# Nanobody design against the RecA-dependent nuclease

The target was the recombination enhancement, RecA-dependent nuclease from Pseudomonadota.

Target sequence: MSKAARNHMDKVAQLPCVICLYKLGVETRPVHVHHDTVPADDFAVAALCPEHHQGSTGVHGLHRRAFKAMWRLTDTDLLAMTNRAIAEGR

Starting nanobody, numbered sequentially along the chain: QVQLVESGGGLVQAGGSLRLSCAASGRTPSTWFTAWFRQAPGKEREFVAAVFVFEEPNYADSVKGRFTISRDNAKNTVFLQMNSLKPEDTAVYYCAAVVFYRTSGGASVEMYWGQGTQVTVSS

A model of the two together, with the target as the first chain:
């Protein structure tokens, strides 16, 4: 993992969960750094709280179709929300 | 410390209606009710409907126009009005809720699931 990638993932780890922030209107910390692509890319990561990462309504806890239907979020949306949180100084 | 209790299920003929309720009990001052799911025997749990803070409710394609989700935040209760029921709607219906806990370092989020209520639609 490059120094740039580690710095990026460390920054993402300090963000609030982007689902909580942009869908539920609350800031929750700490987050897991979720790799969003296959194959994994250390720059393609999203900030997700334990519930939205691994919990029963999260990206790994729900069937992919159910997650997308419930949250109206794609993998691209999670990356964009994470980048938005960075840009907004969150 | 949160319990979700679904009610309103039962047996109904095709074309009929049912109204499901999901109420939070216990110490839940900051609970938001977000979704209904359902699971038929031998199938995966599937999304039915969700209500969000900043967006219009979302529905699975199979229930759009027939089901309506709503919430009463004062009563910590979420409802699912089910009209024009079909045999393929037969399932155990579960509610899921977001619970917020304040912590010394901020807030945390947990999801809770009810035990389910059976809906059976006969032809």
């Amino acid at each position: 993992m490059s120094k740039a990638a580690r710095n990026h993932m460390d920054k993402v780890a300090q963000l609030p969960c982007v689902i909580c922030l942009y869908k539920l209107g609350v800031e929750t910390r700490p987050v897991h750094v979720h790799h969003d692509t296959v194959p994994a890319d250390d720059f393609a990561v999203a900030a997700l709280c334990p519930e939205h990462h691994q919990g029963s309504t999260g990206v790994h806890g729900l069937h992919r179709r159910a997650f997308k239907a419930m949250w109206r979020l794609t993998d691209t949306d999670l990356l964009a929300m994470t980048n938005r949180a960075i840009a907004e100084g969150r | 410390q949160v319990q979700l209790v679904e009610s309103g299920g039962g047996l109904v003929q095709a074309g009929g209606s049912l109204r499901l309720s999901c109420a939070a009990s216990g110490r839940t001052p900051s609970t938001w009710f977000t979704a209904w799911f359902r699971q038929a025997p031998g199938k995966e749990r599937e999304f039915v409907a969700a209500v969000f803070v900043f967006e219009e409710p979302n529905y699975a394609d199979s229930v759009k126009g027939r089901f309506t989700i709503s919430r009463d935040n004062a009563k910590n209760t979420v409802f699912l009005q089910m009209n024009s029921l079909k045999p393929e709607d037969t399932a155990v219906y579960y509610c899921a809720a977001v619970v917020f806990y304040r912590t010394s370092g901020g807030a945390s989020v947990e999801m809770y699931w009810g035990q389910g209520t059976q809906v059976t639609v006969s032809s």

All structures and effects on binding are computed estimates, untested by experiment.

## CDR1 and CDR2 at the target's L24 and R72

Given W32L+F52L+F54S, the first design was expected to bind about as well as the starting nanobody, which remained the working design. In CDR1, L32 reached the target's L24 and V26, where tryptophan had made no stable contact. In CDR2, L52 still met the target's W71, while S54 gave up phenylalanine's contact with G25.

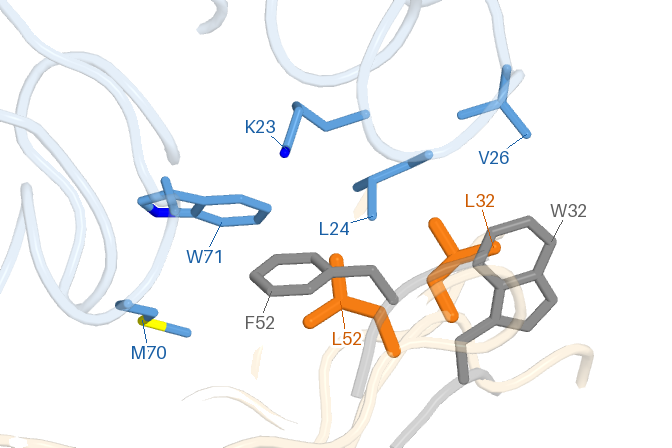
F52L and W32L near the target's L24, V26 and W71, with old side chains gray, new ones orange and target residues blue. The close-ups each come from a single predicted structure, whose polar contacts are dashed; some don't hold up in repeat predictions, and the text doesn't count them.

If N58E was applied to CDR2, predicted binding fell sharply. Asparagine had hydrogen-bonded to the target's A69 backbone and R72, but the variant could not be placed reliably. Glutamate might seem a natural partner for arginine, yet it cannot donate a hydrogen bond to a backbone carbonyl, which may have mattered more.

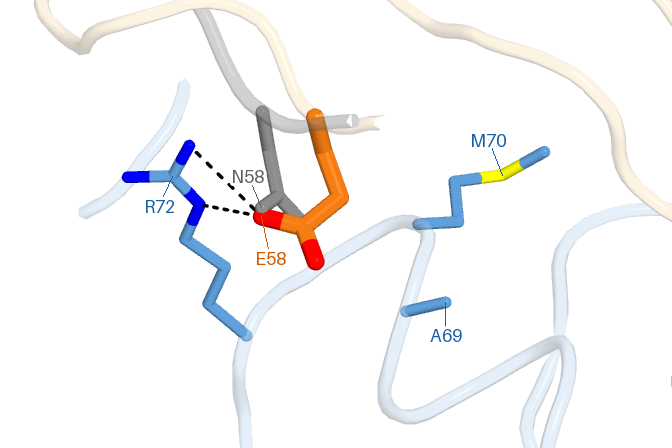
N58E beside the target's A69, M70 and R72.

As a result of N58D+S108A+M111R, much predicted affinity was lost. Besides replacing the same asparagine, this design put a charge in CDR3 where methionine had rested against the target's E51 and T57; S108 had made no lasting contact. No dependable complex emerged, and the mutations could not be judged separately.

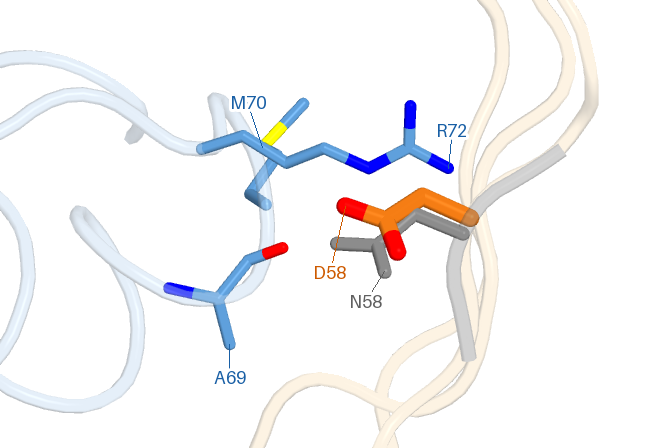
N58D near the target's A69, M70 and R72, with the variant laid onto the earlier design's pose.

The W32L variant's predicted affinity rose above the start's, making it the working design. Leucine again settled against the target's L24 and V26, a hydrophobic patch that it seemed to fit better than tryptophan. The binder's A107 also gained a backbone hydrogen bond with the target's R29. By inference, F52L and F54S together had cancelled this benefit in the first design.

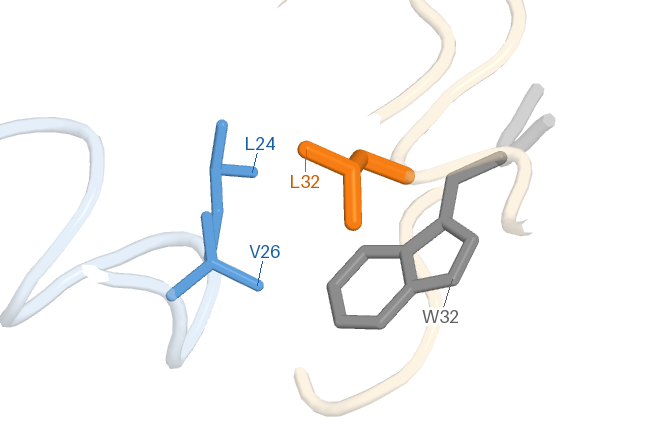
W32L beside the target's L24 and V26.

## The hydrophobic surface from V26 to W71

In silico, F100I lowered affinity. This CDR3 phenylalanine had covered both V26 and T28 in a target loop, whereas isoleucine reached only V26. A broad ring was probably needed to span the two.

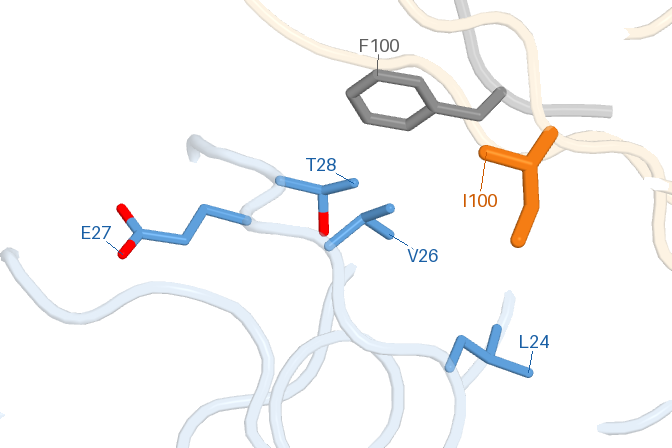
F100I near the target's L24, V26, E27 and T28.

Given F52Y, the variant was expected to fall far short of the working design in binding. Phenylalanine had nestled against the target's L24 and W71. Tyrosine traded both contacts for a hydrogen bond to the M70 backbone, and the binder's F33 lost touch with the target's L24 and T57. Accommodating the hydroxyl apparently disturbed a hydrophobic cluster worth more than the new bond.

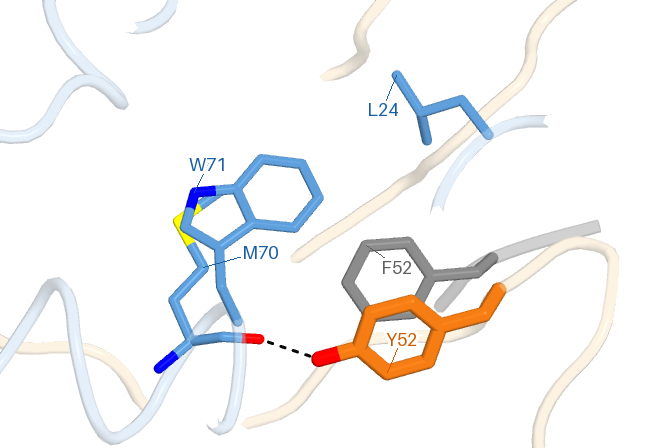
F52Y among the target's L24, M70 and W71.

If L32F+E55M+N58Q was applied, modelled binding dropped steeply. The mutations enlarged the residue on the target's L24 and V26, removed an acid that grazed Y22 and K23, and lengthened the amide then hydrogen-bonded to R72 and the M70 backbone. With no trustworthy binding geometry, the cause stayed unresolved.

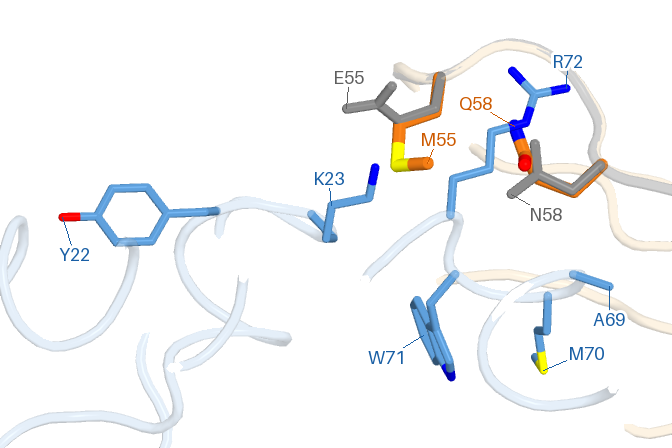
N58Q and E55M near the target's Y22, K23, M70 and R72, with the variant laid onto the earlier design's pose.

## CDR3 and its neighbors at the target's H52 and T28

As a result of F33L+V98N+A107N, predicted affinity was gained, and this became the working design. In CDR1, L33 kept phenylalanine's contacts with the target's M70 and W71 but gave up L24 and T57. In CDR3, N98 hydrogen-bonded to the target's H52, where valine had contributed no steady contact. N107 preserved the backbone pairing with R29 while adding contact with T28 and a hydrogen bond to the E27 backbone. The amides plausibly suited these polar surroundings, though no mutation was isolated.

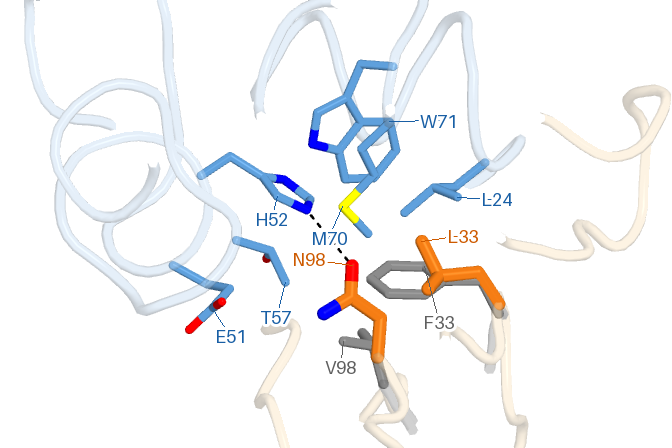
F33L and V98N near the target's H52, T57, M70 and W71.

The L32S+F54Y+N98T variant's predicted affinity stayed about level, so it was not carried forward. S32 kept the target's L24 but lost V26, T98 lost the bond to H52, and Y54 remained peripheral. The binder's F100 picked up the target's C20 and L24, perhaps compensating.

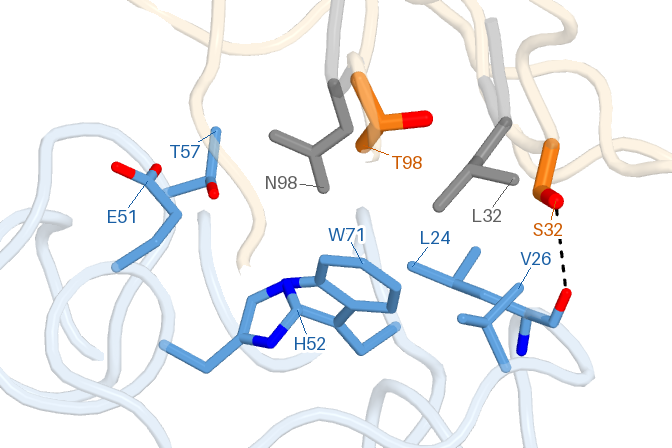
N98T and L32S near the target's L24, V26 and H52.

In silico, N98R reduced affinity. Arginine still hydrogen-bonded to the target's H52, added a bond to T57 and formed a salt bridge with E51. However, the binder's F100 and N107 both lost the target's T28, and N107 lost its side-chain bond to E27. The long side chain may have gained its partners by displacing the rest of CDR3.

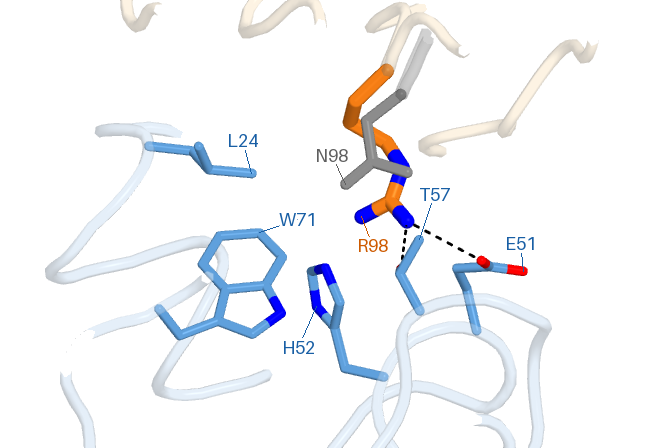
N98R beside the target's E51, H52 and T57.

## CDR2 at the target's M70 backbone

Given F54T+N58D+M111F, the variant was expected to bind far more weakly than the working design. T54 hydrogen-bonded to the target's K23 backbone, and F111 spread from T57 onto E51 and S56. D58 formed a salt bridge with R72 but lost asparagine's bond to the M70 backbone. That loss echoed the reasoning for N58E, although the bulk at 111 could also have been responsible.

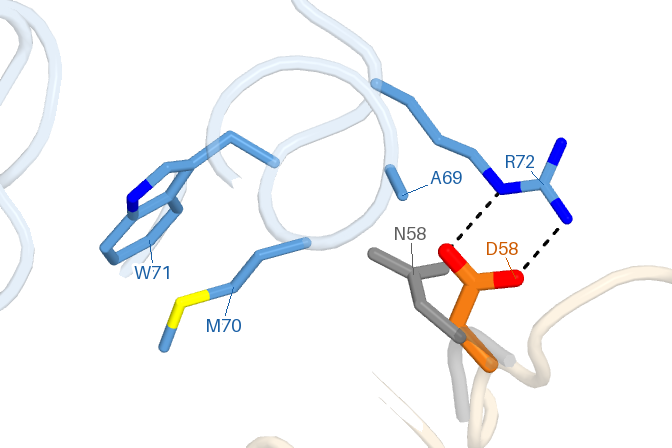
N58D beside the target's M70, W71 and R72.

If F54S+N58Y+N107Y was applied, predicted binding stayed roughly flat, and the working design was retained. Y58 lost the hydrogen bond to the target's R72 but still lay against it and kept the bond to the M70 backbone, suggesting that this bond mattered more than asparagine itself. Y107 paired through its backbone with the target's E27 and R29, and S54 shed only a marginal contact with L24.

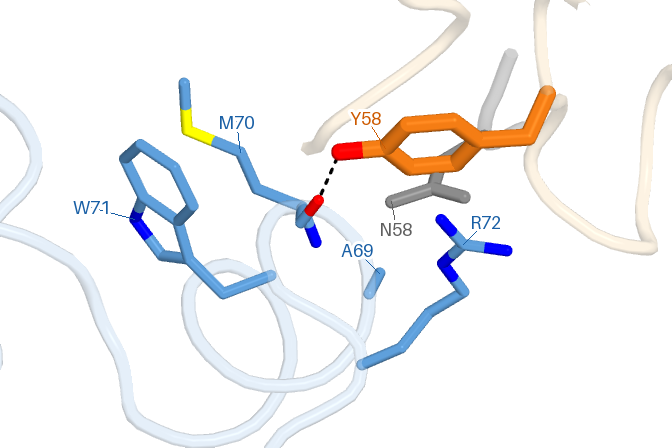
N58Y beside the target's M70, W71 and R72.

## CDR3 along the target's T28 and E51

As a result of F100Y, predicted affinity was neither clearly gained nor lost, and phenylalanine stayed. Tyrosine covered the target's V26 and T28 just as before, consistent with a preference for a ring. The binder's N107 lost its side-chain contacts with the target's E27 and T28 at no evident cost.

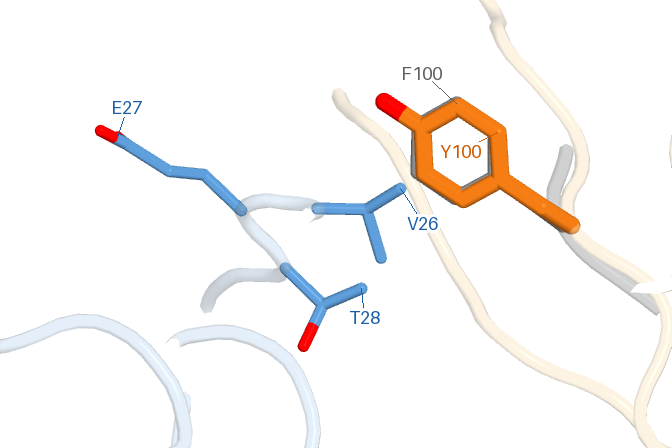
F100Y beside the target's V26, E27 and T28.

The S108A variant's predicted affinity remained near that of the working design, which was kept. Serine and alanine both only brushed the target's T28, so the hydroxyl seemed dispensable.

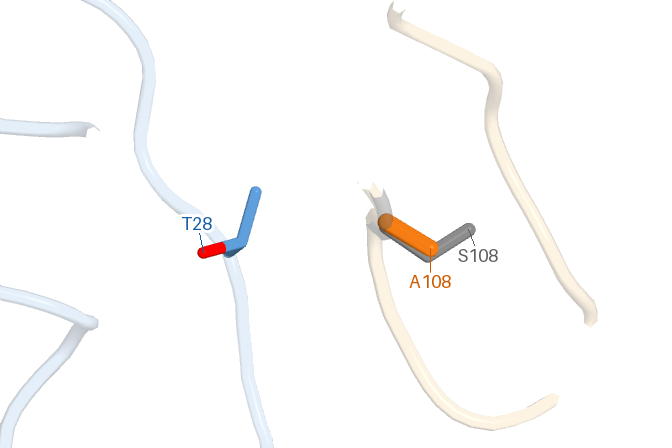
S108A next to the target's T28.

In silico, M111A raised affinity greatly, and the variant became the working design. Methionine had leaned on the target's T57, whereas alanine sat against E51. The binder's N98 gained a hydrogen bond to T57, its Y59 a backbone hydrogen bond to R72, and its framework E44 a contact with H63. Removing bulk may have let the whole nanobody seat more closely, which would fit the poor predictions for the combinations containing R111 or F111.

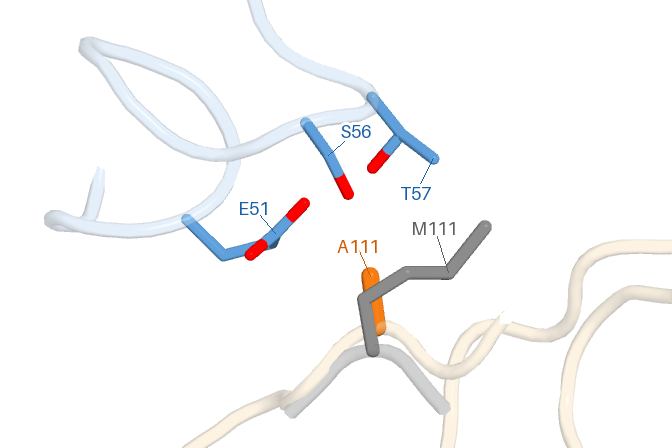
M111A near the target's E51, S56 and T57.

## CDR1 at the target's M70 and W71

Given L33R, the variant was expected to fall short of the working design in binding and was set aside. Leucine had contacted the target's L24, M70 and W71. Arginine kept L24 and W71 and hydrogen-bonded to the M70 backbone, while the binder's N58 lost its own bond there. Competition for that backbone, along with a charge in a hydrophobic cluster, was a plausible cause.

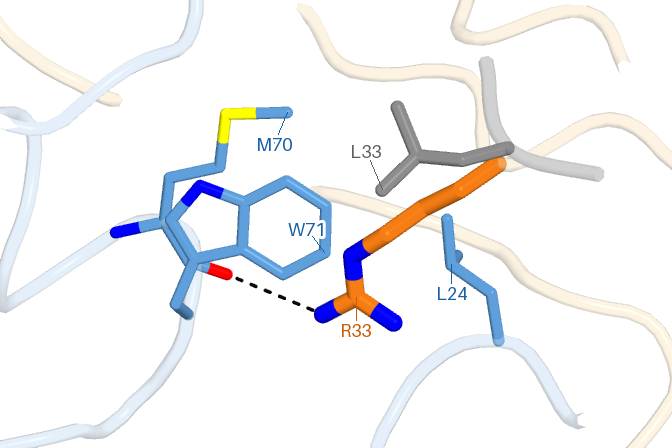
L33R among the target's L24, M70 and W71.

## What the predictions favor

The best design carried W32L+F33L+V98N+A107N+M111A. It had a confidently modelled interface and was predicted to bind far better than the start.

Final sequence: QVQLVESGGGLVQAGGSLRLSCAASGRTPSTLLTAWFRQAPGKEREFVAAVFVFEEPNYADSVKGRFTISRDNAKNTVFLQMNSLKPEDTAVYYCAANVFYRTSGGNSVEAYWGQGTQVTVSS

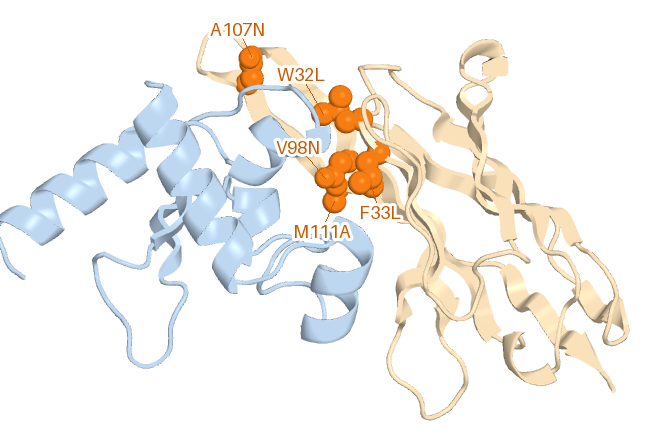
The whole final complex, with the target pale blue, the binder pale orange and side chains that differ from the start as orange spheres.

The predictions favored hydrophobic cover for the target's L24, V26, M70 and W71, supplied by the binder's L32, L33 and F52, with framework F37 and F47 also meeting M70. An aromatic ring at binder position 100 spanned the target's V26 and T28. Position 58 appeared to need a hydrogen-bond donor for the target's backbone near M70: asparagine served, and tyrosine was tolerated in combination.

Along CDR3, the models favored alanine at 111 and retained backbone pairing between 107 and the target's R29. N98 reached the target's H52 and T57, though its individual value was unproven. Position 108 seemed permissive, and 54 made only peripheral contacts.

The predictions argued against acids at 58, tyrosine at 52, isoleucine at 100, arginine at 33 or 98, and probably bulk at 111. A new salt bridge or hydrogen bond repeatedly failed to improve predicted binding when neighboring contacts were lost with it.